The target is an ABM domain-containing protein from Arthrobacter: MRSSCWSDVPLPRKKPKLILEHATLTIRPDGHEAFLAAFPQIRAHLVASRGCRSVDLYPSVDREDVYLLRVAWDTLEDHTEVFPGSEHGRAVLAELQDHVQSLDIVHFGGVPVSTSA

The starting design is an 89-residue minibinder: NPFERFFNTIREYYAELEGLTSLTAKDRVILAVVLYYVRYFLRRLRAVVAANARNNSPQVRQLRYYLREIERMLRELERLKRDDARARQ

The two are predicted to dock like this:
Amino acid sequence: MRSSCWSDVPLPRKKPKLILEHATLTIRPDGHEAFLAAFPQIRAHLVASRGCRSVDLYPSVDREDVYLLRVAWDTLEDHTEVFPGSEHGRAVLAELQDHVQSLDIVHFGGVPVSTSA
Amino acid sequence: NPFERFFNTIREYYAELEGLTSLTAKDRVILAVVLYYVRYFLRRLRAVVAANARNNSPQVRQLRYYLREIERMLRELERLKRDDARARQ
Repeated sequence: MRSSCWSDVPLPRKKPKLILEHATLTIRPDGHEAFLAAFPQIRAHLVASRGCRSVDLYPSVDREDVYLLRVAWDTLEDHTEVFPGSEHGRAVLAELQDHVQSLDIVHFGGVPVSTSA
Repeated sequence: NPFERFFNTIREYYAELEGLTSLTAKDRVILAVVLYYVRYFLRRLRAVVAANARNNSPQVRQLRYYLREIERMLRELERLKRDDARARQ
């Protein structure tokens, strides 16, 4: 009984709330139409995911084959610890594998730094 | 155990890359994703294990096992990324 108690293990401090995921997606030059046709399904999985608040896709104005996938999450853990093992996270990865040649993921805090009153 | 589910998910994705000598585009997507999660989990694990350095409970021993495995995975993933970048150079 004592050997199963995780409450005795100190855990890191609570993570910041509201997180912005920025995923830069590089698409095959001849794959844009197929990717955009698949995106509604990708979006549906993200929107259904625990802690997802918004999902937006933007084409790059600087690079012809690049998109920004911007996802707002309630917490970093929702995207990093819960999403990848979920049914939705597995479905999104499978769809991305069919369309994306490369990606980079970074996270930002979702509360703007404000210096004005 | 919140770490167990996350660890098992990482291992599952890592298995898609284990033993590869060259990468397809699909493999590069998994590599990018797994590298992010491995680095994230490694940071979390190191902090918790360090905070429990003198604790020999079964729970902390399990975390040390996860830490060793994640460190091994990171070494292999970084080698794979470096080899892939060199091959495309």

The site is largely helical. Binder helix 1 lies against target T80, E81, P84 and R90, while binder helix 2 runs from target Q97 and V100, past the strand residues L103 and H107, to L76 and E81. Binder helix 3 meets the target's N-terminal segment. All structures and binding effects here are predicted rather than measured, and may be mistaken. Each round makes one mutation in the reference, the best binder design so far.

## Round 1: Y36T

Y36T, in binder helix 2, is predicted to be advantageous and is carried forward. The tyrosine rests against target T80 and hydrogen-bonds to H107, whereas threonine only grazes I105 and H107. Further along the helix, binder A25 and R28 now reach target Q101, and binder V29 reaches target L96. Removing the ring may let the helix settle better, although binder Y37 and Y40 each lose a hydrogen bond.

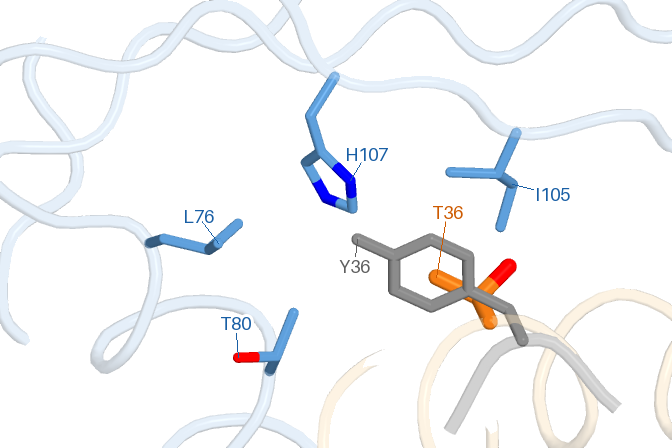
Binder Y36T, with the old side chain in gray, the new one in orange, and target L76, T80, I105 and H107 in blue. The close-ups each come from a single predicted structure, whose polar contacts are dashed; a bond that most other predictions lack is treated as absent in the text.

## Round 2: P2Q

P2Q, in the binder's N-terminal loop, leaves predicted binding unchanged and is not kept. Proline sits against target W6, while glutamine makes only a glancing contact with target E81. Binder N1, Q59 and L63 also leave the tryptophan, which suggests that this patch contributes little here.

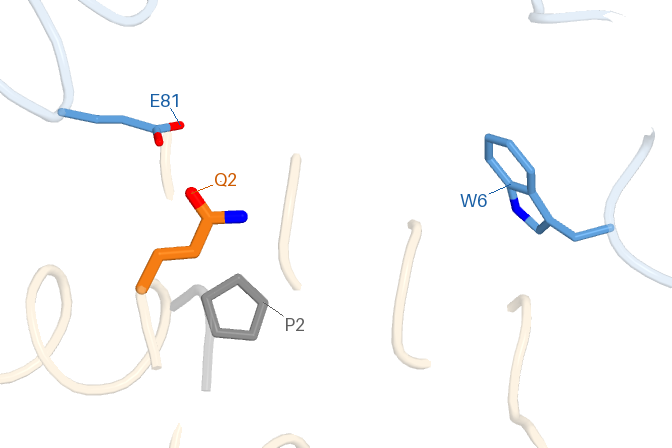
Binder P2Q with target W6 and E81.

## Round 3: V29L

V29L, in helix 2, is predicted to be tolerated, and the reference keeps valine. Leucine preserves the contacts with target L96, Q97 and V100 and extends to S102 and L103, but binder A25 and R28 lose target Q101. This largely nonpolar patch seems to accept a longer hydrophobic side chain without rewarding it.

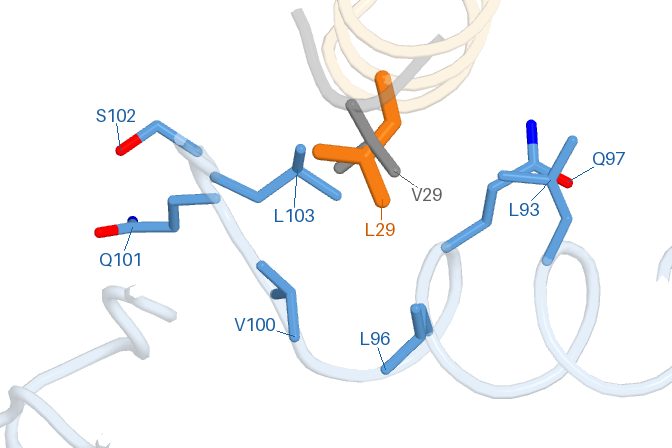
Binder V29L among target L96, Q97, V100, S102 and L103.

## Round 4: K26R

With K26R, in helix 2, predicted binding is unchanged, so lysine stays. Both residues form a salt bridge with target D98 and lie against target Q97. The hydrogen bond to Q97 comes from the binder backbone and survives the exchange of one long, positive side chain for another.

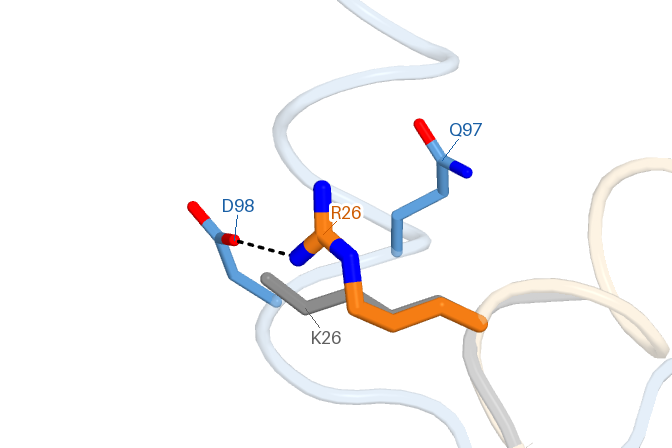
Binder K26R beside target Q97 and D98.

## Round 5: Q59E

Q59E, in helix 3, is level with the reference by the score and is not adopted. Glutamine touches target W6. Glutamate spreads across target S4, C5, W6 and V9, with hydrogen bonds to S4 and the backbone of C5. The cost of drawing a charged group out of water may offset these additions.

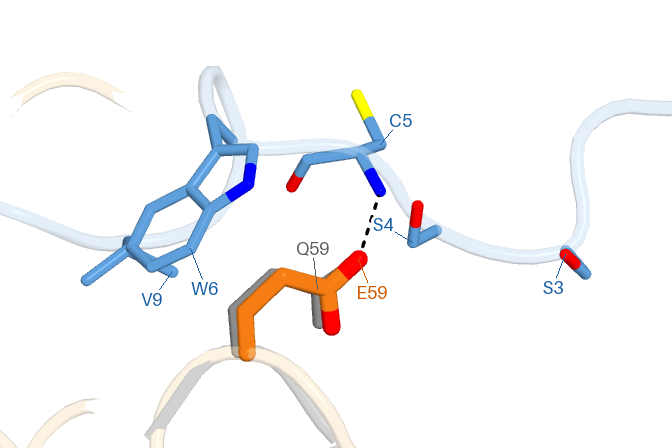
Binder Q59E with target S3, S4, C5, W6 and V9.

## Round 6: Y40E

The helix 2 mutation Y40E is predicted to be tolerated, leaving the reference as it is. Glutamate keeps the tyrosine's contacts with target L76 and T80 but gives up those with E81, including a hydrogen bond. Binder R44 now leans on that target residue. The aromatic ring appears dispensable.

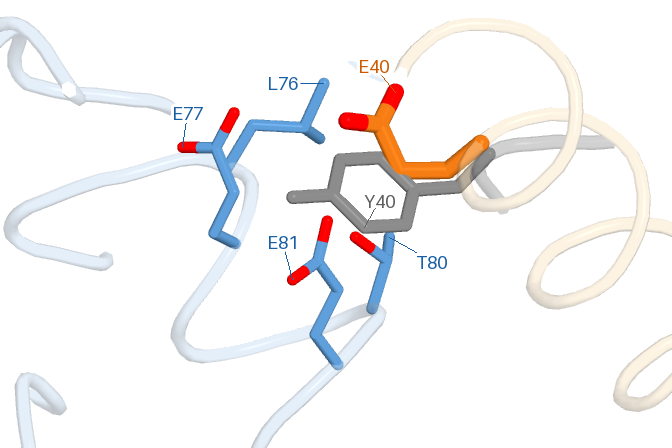
Binder Y40E near target L76, E77, T80 and E81.

## Round 7: Y13F

Predicted binding is unchanged by Y13F, in helix 1, and tyrosine is retained. Removing the hydroxyl removes a hydrogen bond to the backbone of target P84, while the ring still lies against target P84 and L93. That bond seems to add little, or small shifts elsewhere make up for it.

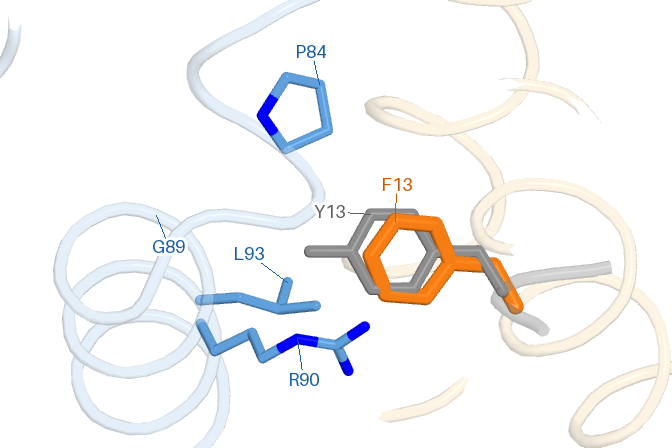
Binder Y13F with target P84, G89, R90 and L93.

## Round 8: V48M

V48M, toward the end of helix 2, is neither superior nor inferior by the score and is set aside. Valine and methionine both contact target L11 and P12, and binder F3 gains a contact with target W6. Valine apparently offers this loop enough nonpolar surface already.

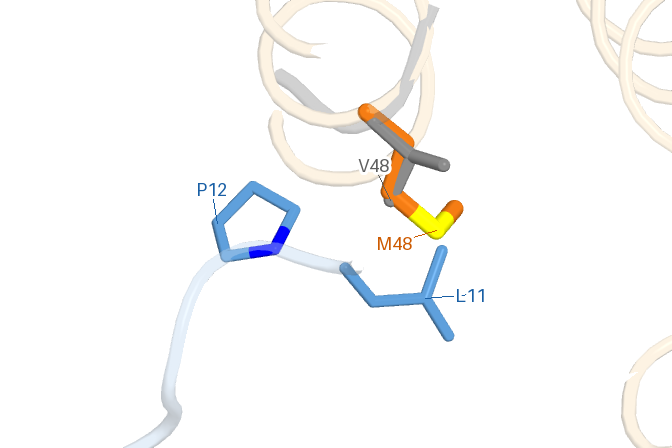
Binder V48M against target L11 and P12.

## Round 9: F6D

F6D, in helix 1, is predicted to be tolerated but is not carried forward. Phenylalanine covers target T80 and E81. Aspartate loses that packing and puts a negative charge near E81, which would ordinarily be unfavorable. Binder Y40 moves its hydrogen bond from target E81 to H107, but the contacts do not clearly explain the absence of a penalty.

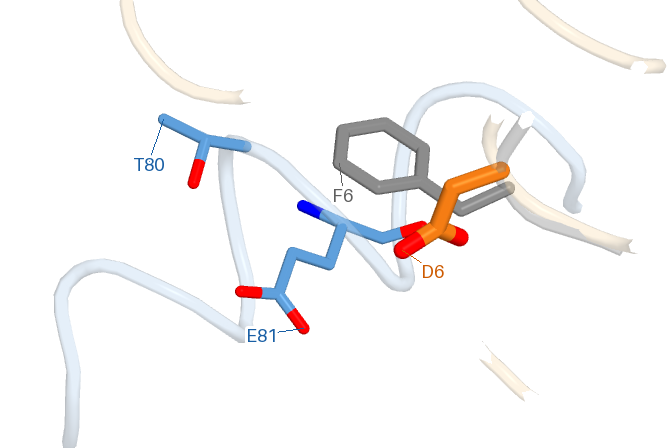
Binder F6D beside target T80 and E81.

## Round 10: Y40A

Y40A improves predicted binding and joins Y36T in the reference. Alanine touches only target T80, giving up the tyrosine's contact with L76 and its hydrogen bond to E81. Elsewhere on helix 2, binder V29, Y37 and F41 gain contacts with target L103, H79 and E81, respectively. Since glutamate brings no gain here, the benefit may depend on a very small, uncharged side chain that lets its neighbors engage.

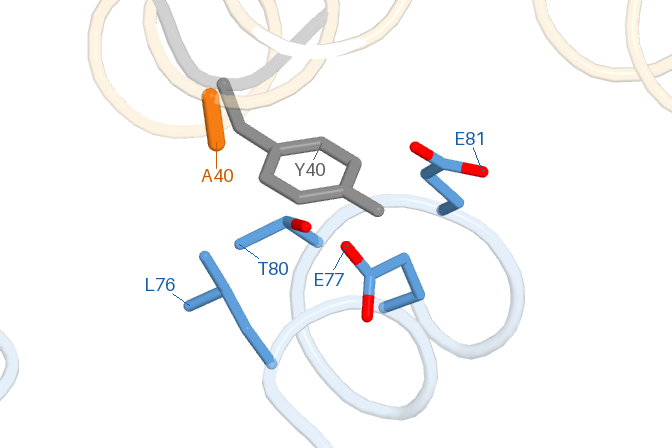
Binder Y40A near target L76, E77, T80 and E81.

## Round 11: Y13Q

Y13Q matches the new reference by the score and is not kept. Glutamine only brushes target P84 and L93, without the tyrosine's hydrogen bond, and binder I30 loses touch with target L93. Together with Y13F, this suggests that neither the hydroxyl nor the ring is essential.

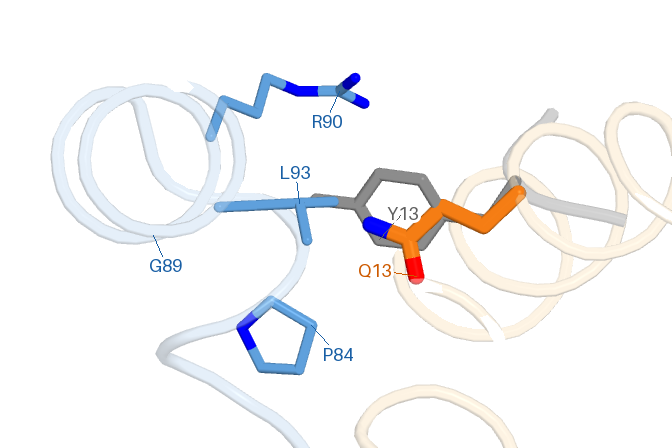
Binder Y13Q with target P84, G89, R90 and L93.

## Round 12: F6Y

F6Y leaves predicted binding unchanged, and the reference stands. Phenylalanine now contacts only target E81, and tyrosine adds packing against T80 and a hydrogen bond to its backbone. Binder T9, Y37 and F41 lose contacts with target G85, H79 and E81, respectively, which may cancel the local gain.

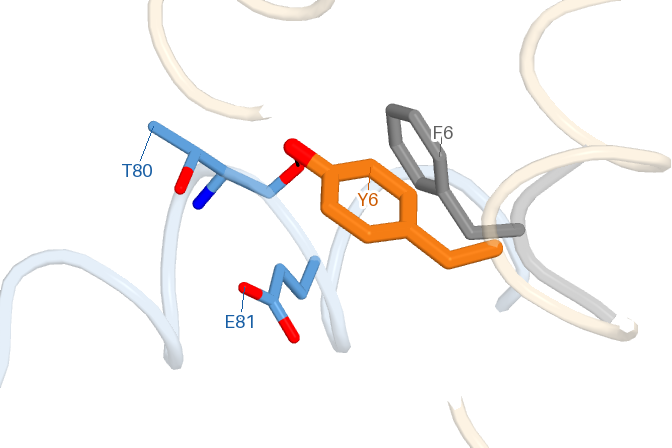
Binder F6Y beside target T80 and E81.

## Round 13: V29Q

V29Q is predicted to be severely damaging and is rejected. Valine nestles among target L96, Q97, V100 and L103. Glutamine hydrogen-bonds to the backbones of Q97 and V100 but loses L96, while binder A25 and R28 release target Q101 and binder I30 releases target L93. Because the similarly sized leucine is tolerated, polarity is the likely problem: the new bonds may not repay burying an amide in a hydrophobic patch.

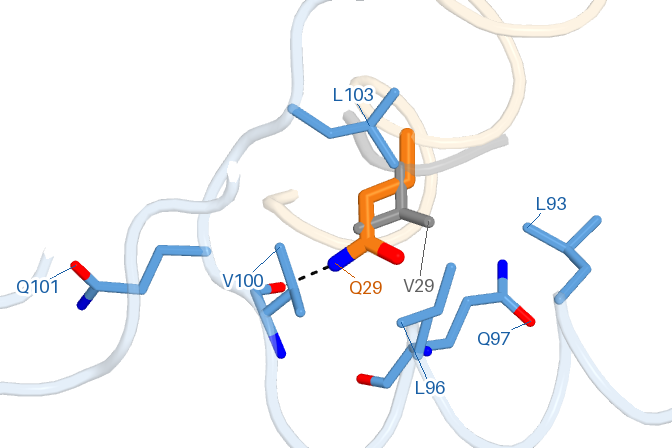
Binder V29Q among target L93, L96, Q97, V100, Q101 and L103.

## Round 14: R43K

R43K, in helix 2, is predicted to be tolerated, and arginine stays. The arginine only skims target L76, and lysine makes no lasting contact. A swap that preserves charge at the rim of the interface probably has little to disturb.

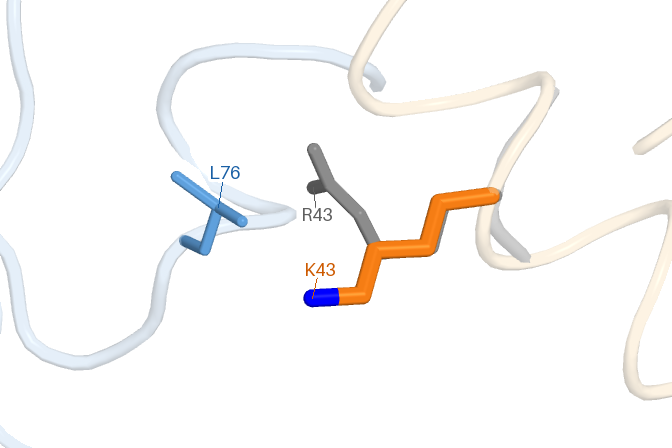
Binder R43K near target L76.

## Round 15: N56D

Predicted binding is unchanged with N56D, which is not adopted. The position is in the binder loop before helix 3, where neither residue holds a contact with the target. Binder Q59 picks up target S4, to no evident effect.

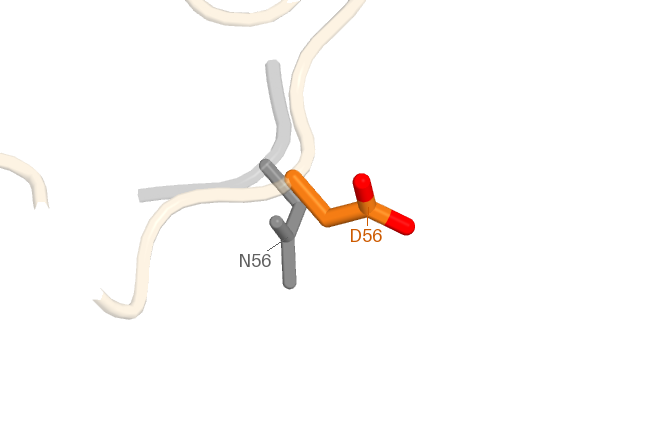
Binder N56D, with no target residue close enough to be drawn.

## Round 16: Y37R

Y37R, in helix 2, is far inferior by the score, so tyrosine remains. Both side chains lie against target H79, T80 and P84, and arginine adds a hydrogen bond to H79, although binder V29 loses target L103. These changes alone hardly explain so large a drop. A flexible, charged side chain may be a poor substitute for a flat ring in a partly buried position.

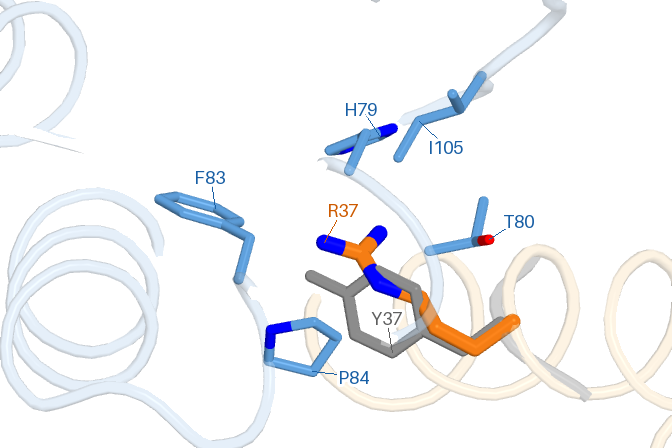
Binder Y37R with target H79, T80, F83, P84 and I105.

## Round 17: F6T

F6T is superior by the score and enters the reference. Threonine keeps the phenylalanine's contact with target E81 and adds a hydrogen bond to it. Along helix 1, binder E16 replaces E12 in the salt bridge to target R90, which binder Y13 now also touches. Binder R28 and V29 lose their links to target Q101 and L103, respectively. A short, neutral hydrogen-bond donor may suit the carboxylate of target E81 better than aspartate or either aromatic residue does.

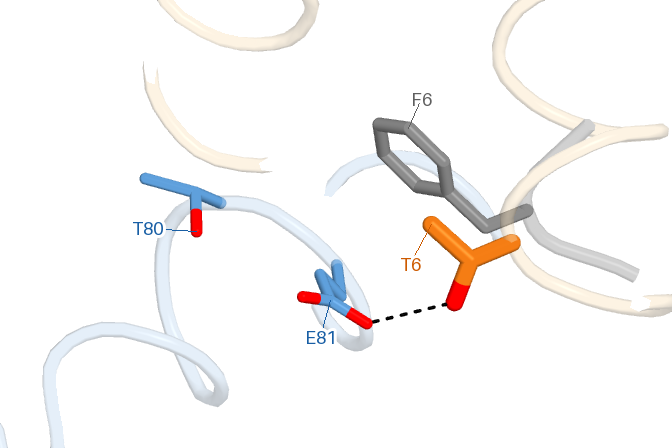
Binder F6T beside target T80 and E81.

## The resulting design

The best design overall carries F6T, Y36T and Y40A: NPFERTFNTIREYYAELEGLTSLTAKDRVILAVVLTYVRAFLRRLRAVVAANARNNSPQVRQLRYYLREIERMLRELERLKRDDARARQ

Its predicted binding is greatly improved over the start, and its interface is modelled with confidence.

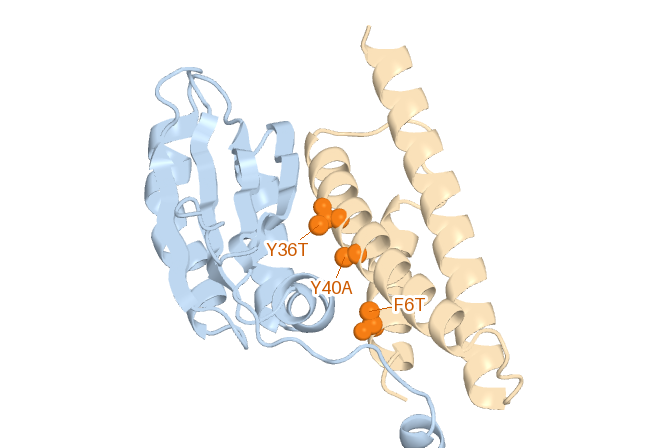
The whole final complex, with the target in pale blue, the binder in pale orange and the side chains that differ from the start as orange spheres.

## What the target wants

The predictions favor an interface built around binder helix 2. Position 29 calls for a hydrophobic side chain, valine or leucine, against target L96 and V100, and position 37 does much better with tyrosine than arginine against target T80 and P84. Nearby, small residues are preferred to tyrosine: threonine at binder position 36, facing target I105, and alanine at 40, facing target T80. On helix 1, threonine at position 6 is the favored partner for target E81.

Binder positions 2, 13, 26, 43, 48, 56 and 59 accept the substitutions tried without predicted gain. The changes to avoid are a polar residue like glutamine at 29 and a charged one like arginine at 37. Both form new hydrogen bonds, yet both sharply reduce predicted binding.